A tyrosine set in a short loop between two helices is the landmark of this site, offering a broad aromatic face and a polar tip. It belongs to the target, a pyridoxamine 5'-phosphate oxidase putative domain-containing protein from an unclassified Candidatus Accumulibacter. The binder is a nanobody of 126 residues, numbered sequentially along the chain. Every structure and outcome here is a model prediction, and experiments might tell a different story.

Target sequence: MDHASELVLDAAQIDFVCGGVSISAASCRADGLPSLMRAVGCRVAADRRTLNVLLAATPGAGVLDDVRQSGAVAVVFSQPSTHRTLQIKGRDARVVPPEAGDAELAARYRDAFVDELRPLGYPEHVIRTVLGWPADDLVVLQFTAHALFVQTPGPRAGEALAEGGVGGGAGSAGSGGAR

Starting nanobody: QVQLVESGGGLVQAGGSLRLSCAASGNISGELLMGWYRQTPGSQRELVATIYRGGTNFAGNTNYVDSVKGRFTISGDNAKNTVYLQMSSLKPEDTAVYYCNLLRLLPLGPGAINYWGQGTQVTVSS

A model of the two together, with the target as the first chain:
């Protein structure tokens, strides 16, 4: 049976995941509790299906260990200003070293996230605290997009558009904000 | 709602040390930024130190104002939902009311919500 070729991201999806959006990466061991860590950037390869998600290795050690054991990853990209949310899952995830330019990519990502959050009242030091690890602590979670879920709130909110993710993190449709 | 209770302030001689505590209670699930600000009469609140909690633990991401780097250390105990500010080598300039702050990082929408404690006085005598 001939199935469609591998899942690929369109240009708008690539712009979204590579932009100043919130990025959370989750993994789990086969019989363990899920692990979760905020990422500090994303780049998509020319094939439009290989994702490279940048993490700080020291605070992300739990996610990295789980990825090494299981290859499983779920990454949620969410724009704070609009609640637009995209979840991308992989089952071939590997931990690889950063490439030249990844420190600059993380820095550009931080600037873009500051710009996204400034109209929402977030001061710059908040973002620097959340995303401010040394560049020499960067690693990359590299994986092929296996499944893509749109979790953006709207008329389709609450539909089973999103599979229950590893870790159950950001991107739960319709969950309340701060109380 | 969220409540923050500071403790550990007081009077100390220059060069001395104090440890401030801030216990958080209420609806505090999810990603948080917690920290300390300080204020002297007639001035705006000044950032002192912040620490990030990534859902399950305090991950060690911290930020400090330059004037306290090397002297103050912020840390967290996720099981107690408590952050600490260890202040060492205190100077008269550190005299202020210290306020705990908790910022809920909004996973789903605009508008951060800040919560503030009542403040605790730190007085450093020469």
């Amino acid at each position: 049976m001939d199935h469609a070729s591998e899942l690929v991201l369109d240009a708008a999806q690539i712009d979204f995941v590579c932009g100043g959006v919130s990025i959370s990466a989750a993994s789990c061991r086969a019989d363990g509790l899920p692990s979760l860590m905020r990422a500090v950037g994303c780049r998509v390869a020319a094939d439009r299906r290989t994702l490279n998600v940048l993490l700080a290795a020291t605070p992300g050690a739990g996610v990295l260990d789980d990825v090494r054991q299981s290859g499983a990853v779920a990454v949620v990209f969410s724009q704070p200003s609009t609640h637009r949310t995209l979840q991308i899952k992989g089952r071939d995830a590997r931990v690889v070293p950063p490439e030249a330019g990844d420190a600059e990519l993380a820095a550009r990502y931080r600037d873009a996230f500051v710009d996204e959050l400034r109209p929402l009242g977030y001061p710059e030091h908040v973002i620097r605290t959340v995303l401010g690890w040394p560049a020499d602590d960067l690693v990359v979670l590299q994986f092929t997009a296996h499944a893509l879920f749109v979790q953006t709130p709207g008329p389709r909110a609450g539909e089973a558009l999103a599979e229950g993710g590893v870790g159950g993190g950001a991107g739960s449709a319709g969950s309340g904000g701060a109380r | 709602q969220v409540q923050l209770v500071e403790s550990g302030g007081g009077l100390v001689q220059a060069g001395g040390s104090l440890r401030l505590s801030c216990a958080a209670s209420g609806n505090i699930s999810g990603e948080l930024l917690m920290g300390w600000y300080r204020q002297t009469p007639g001035s705006q609140r000044e950032l002192v130190a912040t620490i990030y909690r990534g859902g399950t633990n305090f991950a060690g991401n911290t930020n400090y104002v330059d004037s306290v780097k090397g002297r103050f250390t912020i840390s967290g105990d996720n099981a107690k939902n408590t952050v600490y500010l260890q202040m060492s080598s205190l100077k008269p300039e550190d005299t202020a009311v210290y306020y705990c702050n908790l910022l809920r990082l909004l996973p789903l929408g605009p508008g951060a919500i800040n919560y503030w404690g009542q403040g605790t006085q730190v007085t450093v005598s020469s």

Each mutant is built on the baseline, the leading design at that point, and compared with it. The first baseline is the starting nanobody, which the model cannot place on the target with any certainty.

What does Ser29→Phe do in the binder's CDR1?

Result: Predicted affinity increases, and this mutant becomes the baseline. The nanobody now has a defined position on the target, yet Phe29 makes no lasting contact there. The ring may influence the shape of CDR1, but the contacts do not explain the gain.

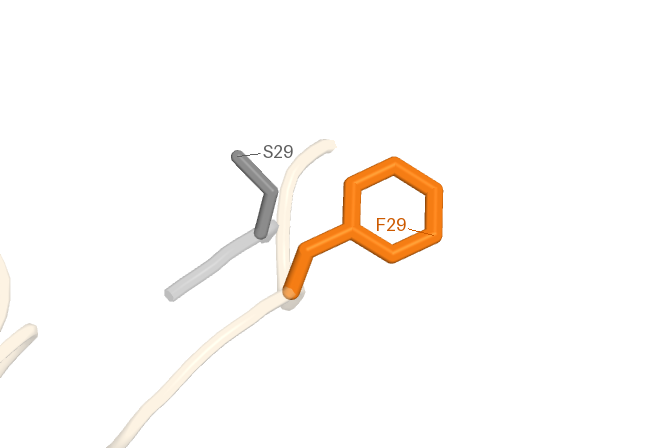
Ser29→Phe, with no target residue near enough to draw; in the close-ups, old side chains are gray, new ones orange and target residues blue. Each close-up shows one of several predicted models, with close polar atoms joined by dashes; only those that persist from model to model count as bonds in the text.

How does Ala112→Val fare in CDR3?

Result: The predicted effect is strongly negative, and the baseline stays. Ala112 rests against the target's loop tyrosine, Tyr122, whereas the valine mutant has no reliable placement. Valine branches right beside the backbone, and this baseline may not sit in a way that accommodates the extra bulk.

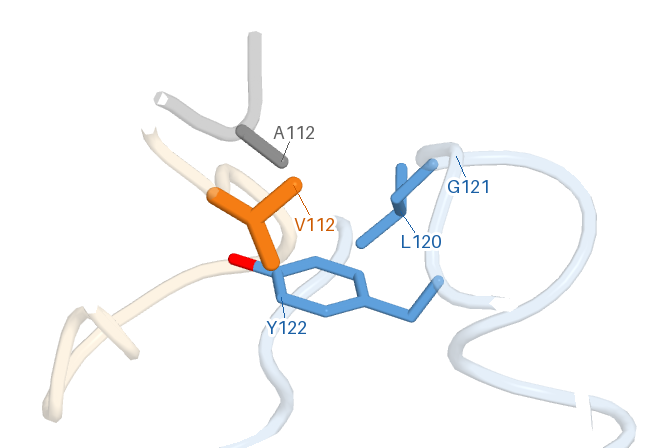
Ala112→Val laid onto the earlier design's pose, with target residues Leu120, Gly121 and Tyr122.

What about Leu105→Phe, also in CDR3?

Result: The mutant underperforms badly in silico and is dropped. Leu105 lies against target Tyr122, and with phenylalanine the model cannot settle on a binding arrangement. Both side chains are hydrophobic, so shape is the likelier problem: a flat, rigid ring may not fit where leucine does.

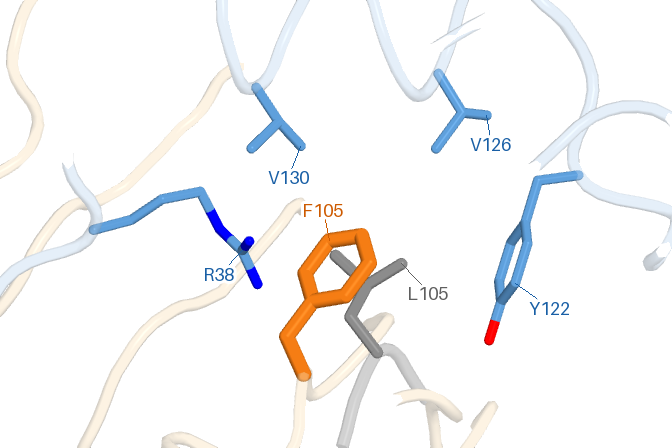
Leu105→Phe, with target residues Arg38, Tyr122, Val126 and Val130.

What happens when the CDR3 mutations Leu106→Glu and Ala112→Val are made together?

Result: The pair is expected to hurt considerably and is set aside. Leu106 has no persistent contact with the target, Ala112 touches Tyr122, and the mutant's position is uncertain. Val112 alone already causes a large loss on this baseline, so all that can be said of the glutamate is that it brings no rescue.

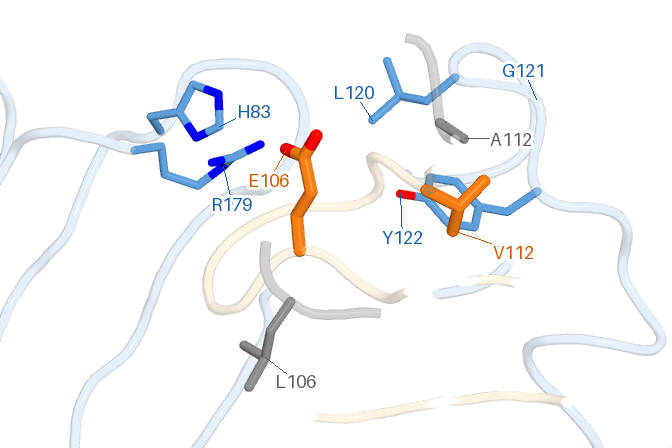
Leu106→Glu and Ala112→Val laid onto the earlier design's pose, with target residues including His83, Leu120, Gly121 and Tyr122.

What comes of Thr50→Ala in CDR2 with Gly109→Ser in CDR3?

Result: Predicted affinity decreases, so neither mutation is kept. Thr50 hydrogen-bonds to Thr129 on a target helix, while alanine, lacking a hydroxyl, only grazes it. The backbone of Gly109 hydrogen-bonds to Tyr122, while Ser109 keeps no regular contact.

The interface also rearranges. Binder Asn63 gains a hydrogen bond to Thr129 and binder Pro110 meets target His83, but binder Ala59 leaves target Trp133. These gains apparently fall short of the losses, and either mutation could be responsible.

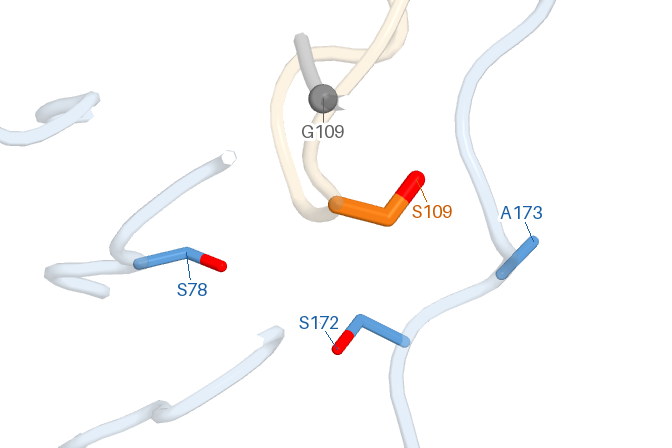
Gly109→Ser, with the old binder laid onto the new pose and target residues Ser78, Ser172 and Ala173.

How do Leu105→Phe and Ala112→Val behave in combination?

Result: This mutant is far inferior by the score, and the baseline holds. Both original residues lean on target Tyr122, and enlarging them together leaves no dependable model of the complex. Each mutation is damaging alone on this baseline, and neither compensates for the other.

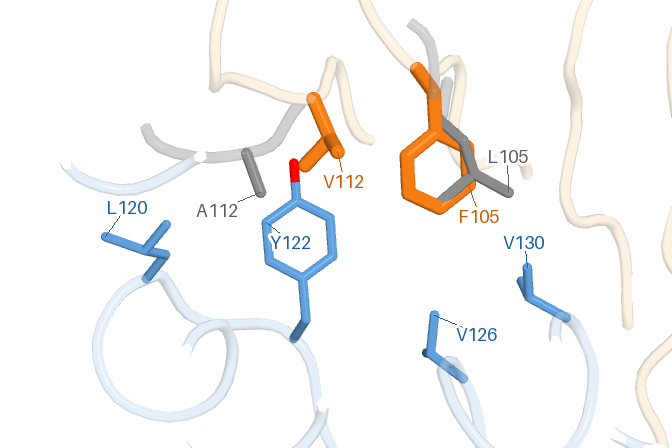
Leu105→Phe and Ala112→Val laid onto the earlier design's pose, with target residues Leu120, Tyr122, Val126 and Val130.

And if Leu105→Phe is paired with Thr50→Asn?

Result: The predicted effect is negative, and the mutant is discarded. The baseline has Thr50 bonded to target Thr129 and Leu105 against Tyr122, but the mutant cannot be placed well enough to follow either contact. Phe105 is harmful by itself, so this says little about asparagine at position 50.

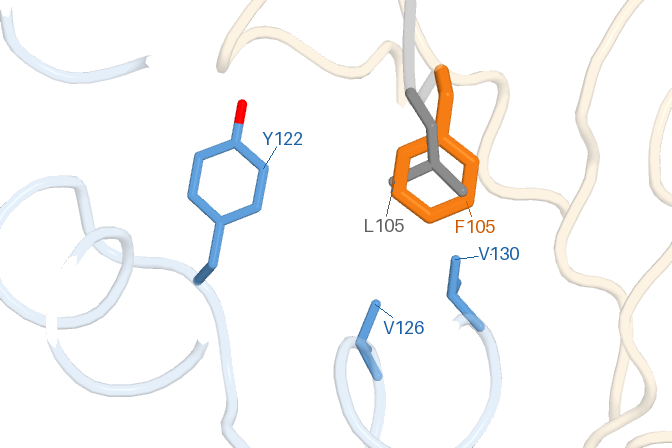
Leu105→Phe, with target residues Tyr122, Val126 and Val130.

What does Leu103→Glu do in CDR3?

Result: Predicted affinity decreases sharply, leaving the baseline unchanged. Leu103 touches both Tyr122 and Val126, spanning the target's loop and the helix that follows. With glutamate, no clear binding position emerges. Burying a carboxylate against these largely nonpolar side chains would strip away its water without supplying a positive partner, which probably accounts for the loss.

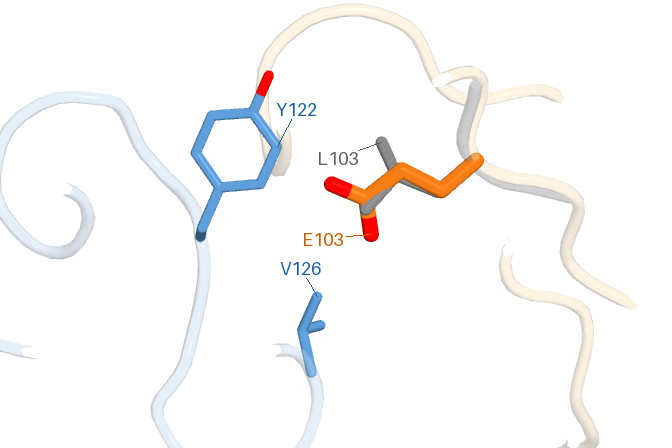
Leu103→Glu laid onto the earlier design's pose, with target residues Tyr122 and Val126.

How does Leu33→Val in CDR1 fare alongside Thr50→Asn?

Result: The mutant outperforms by a wide margin in silico and becomes the baseline, which now carries Phe29, Val33 and Asn50. Leu33 reaches both Val126 and Thr129 on the target helix, while the shorter valine touches only Val126. Asn50 keeps the hydrogen bond that threonine makes to Thr129 and also nestles against that residue.

Elsewhere, binder Ala112 gains a backbone-to-backbone hydrogen bond with target Leu120. Binder Asn63 loses touch with Thr129, as does binder Leu108 with target Phe113. Trimming position 33 may leave room for asparagine to settle against the helix, but neither mutation is tested alone, so the credit belongs to the pair.

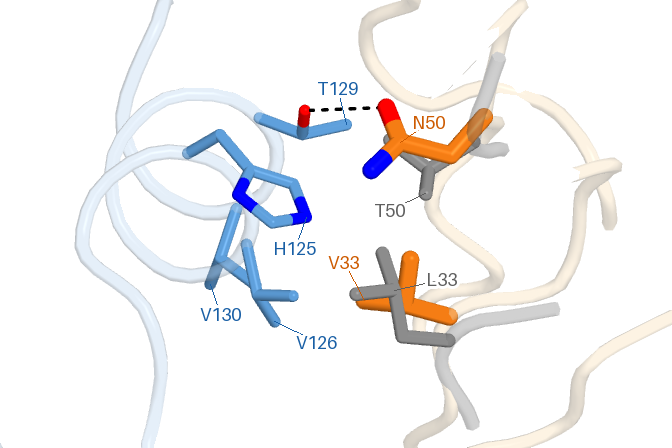
Leu33→Val and Thr50→Asn, with target residues His125, Val126, Thr129 and Val130.

What follows from Tyr52→Gly in CDR2 together with Gly109→Leu?

Result: These mutations are expected to hurt greatly and are not carried forward. Tyr52 covers target Val130, and the Gly109 backbone bonds to Tyr122; the mutant has no trustworthy placement. Removing the ring gives up a hydrophobic contact, while leucine may crowd CDR3 or restrict a bend that glycine allows. The two effects cannot be separated.

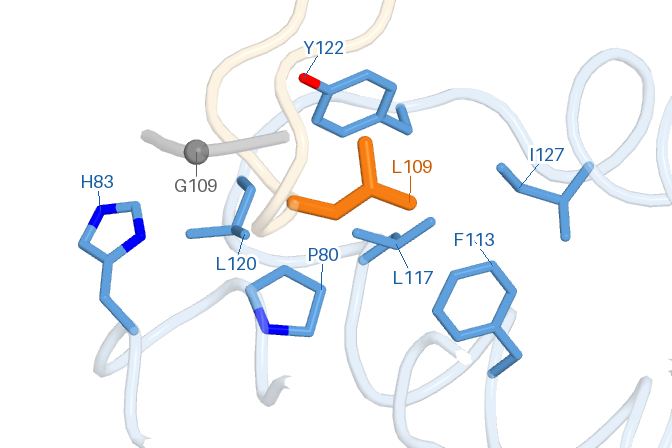
Gly109→Leu laid onto the earlier design's pose, with target residues including Pro80, Phe113, Leu117, Leu120 and Tyr122.

What is the effect of Tyr52→Phe on its own?

Result: By the score it is far inferior, and Tyr52 stays. Phenylalanine retains a ring that could cover target Val130, yet the model no longer finds a secure position for the nanobody. The missing hydroxyl appears to matter, although Tyr52 shows no hydrogen bond to the target, so the contacts leave the reason open.

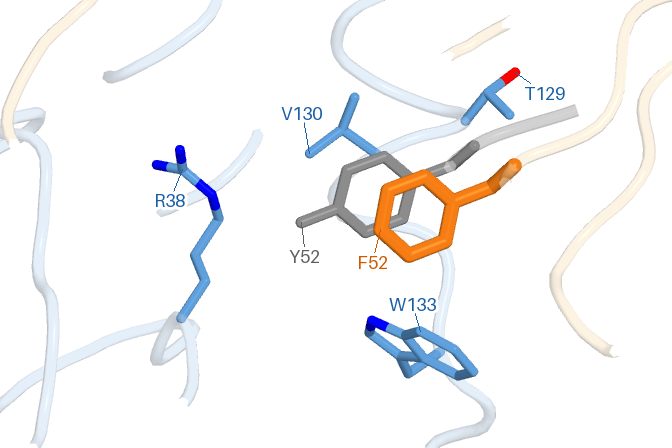
Tyr52→Phe, with target residues Arg38, Thr129, Val130 and Trp133.

What about Asn50→Tyr with Gly109→Val?

Result: The predicted effect is large and negative, so the baseline stands. Asn50 fits against target Thr129 and hydrogen-bonds to it, and Gly109 bonds to Tyr122 through its backbone. The mutant's placement is unresolved. Tyrosine may be too long for a spot that suits threonine or asparagine, and valine may stiffen the CDR3 loop. Every replacement of Gly109 so far accompanies a loss, but always with a second mutation present.

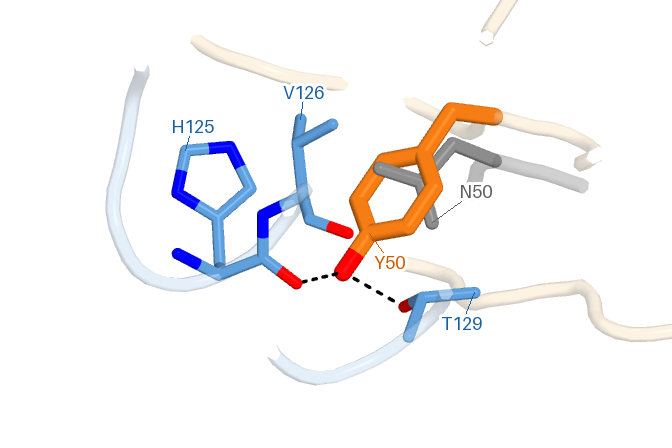
Asn50→Tyr, with target residues His125, Val126 and Thr129.

How does Glu31→Tyr play out in CDR1?

Result: Predicted affinity decreases steeply, and the mutant is rejected. Glu31 forms a salt bridge with Arg38 on a target strand. Tyrosine has no negative charge to offer, and the modelled complex becomes unreliable, which suggests that the charge pair helps fix the nanobody's orientation.

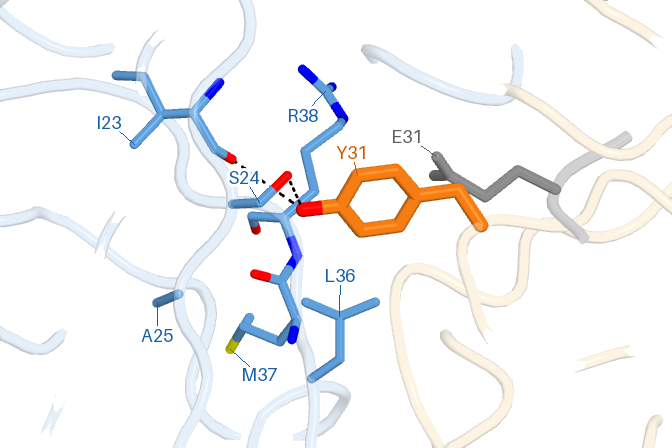
Glu31→Tyr, with target residues including Ser24, Leu36, Met37 and Arg38.

What do Leu106→Glu and Ala112→Val do on the present baseline?

Result: The pair is expected to help, and both mutations join the baseline. Glu106, like the leucine before it, has no sustained target contact. Val112 lies against target Gly121 and Tyr122 as alanine does, though the backbone hydrogen bond to Leu120 is gone. Binder Leu108 regains its contact with target Phe113.

The same pair causes a large predicted loss on the earlier baseline, which differs only in lacking Val33 and Asn50. Those residues may seat the nanobody so that CDR3 can accept the changes. Which of the two new mutations supplies the gain is unknown.

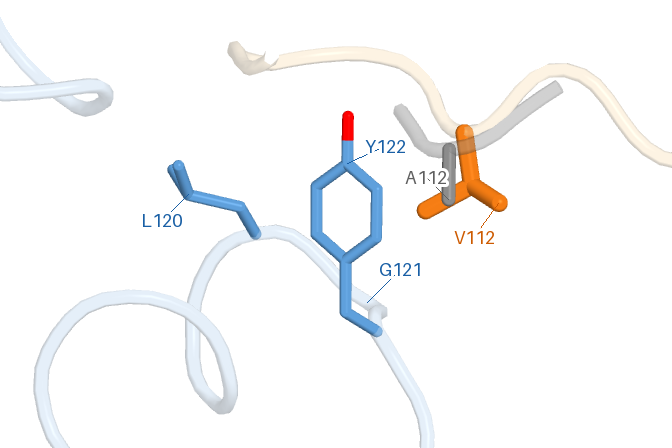
Ala112→Val, with target residues Leu120, Gly121 and Tyr122.

What does Pro107→Met do in CDR3?

Result: The mutant underperforms in silico, and Pro107 is retained. Proline and methionine each just brush target Tyr122, so the contacts do not account for the difference. Proline's ring restrains the backbone and may help hold this loop in shape.

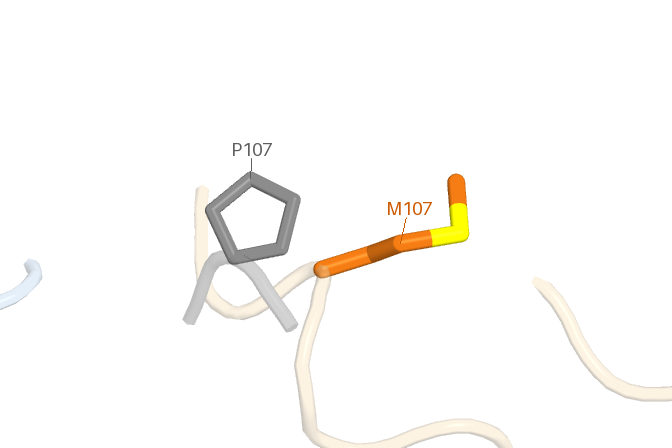
Pro107→Met, with no target residue near enough to draw.

The best design overall carries Ser29→Phe, Leu33→Val, Thr50→Asn, Leu106→Glu and Ala112→Val. It is far superior to the start by the score, and its interface is predicted with confidence.

Final nanobody: QVQLVESGGGLVQAGGSLRLSCAASGNIFGELVMGWYRQTPGSQRELVANIYRGGTNFAGNTNYVDSVKGRFTISGDNAKNTVYLQMSSLKPEDTAVYYCNLLRLEPLGPGVINYWGQGTQVTVSS

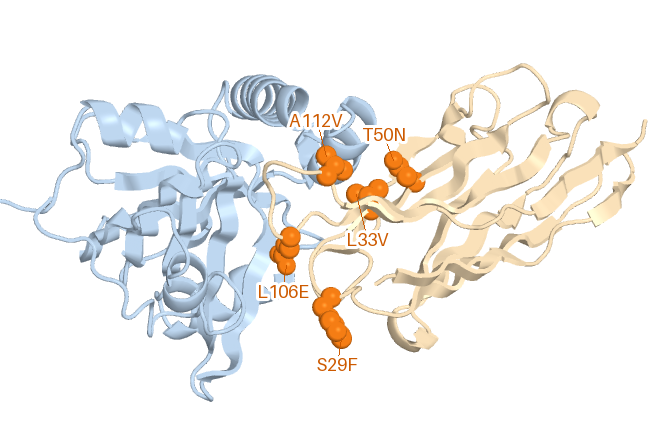
The whole final complex, with the target pale blue, the binder pale orange and the side chains that differ from the start as orange spheres.

What does this target want from a binder?

The predictions favor a mostly nonpolar CDR3 wrapped around target Tyr122. Binder Leu103 and Leu105 touch that ring and extend to Val126 and Val130 respectively, while Leu108 links it to Pro80, Phe113 and Leu117. Gly109 supplies a backbone hydrogen bond, Pro110 meets Leu120, and Val112 rests on Gly121 and Tyr122.

Along the following target helix, they favor compact residues at binder positions 33 and 50: valine against Val126, and asparagine bonded to Thr129. Binder Tyr52 covers Val130 and Trp133, with Ala59 also touching the tryptophan. The framework contributes too, though these positions are untested: Tyr37 and Leu47 meet target His125, and Asn61 bonds to the backbone of Thr129 and Val130. Position 31 suits a negative charge facing Arg38, and Phe29 is favored despite lacking a stable contact.

The predictions argue against glutamate at binder position 103, phenylalanine at 105 or 52, tyrosine at 31 and methionine at 107. Replacing Gly109, or putting alanine or tyrosine at 50, also looks unfavorable, though only from paired mutations. Glu106 and Val112 are favored together only once Val33 and Asn50 are in place, so a rejected mutation can be worth revisiting after the interface changes.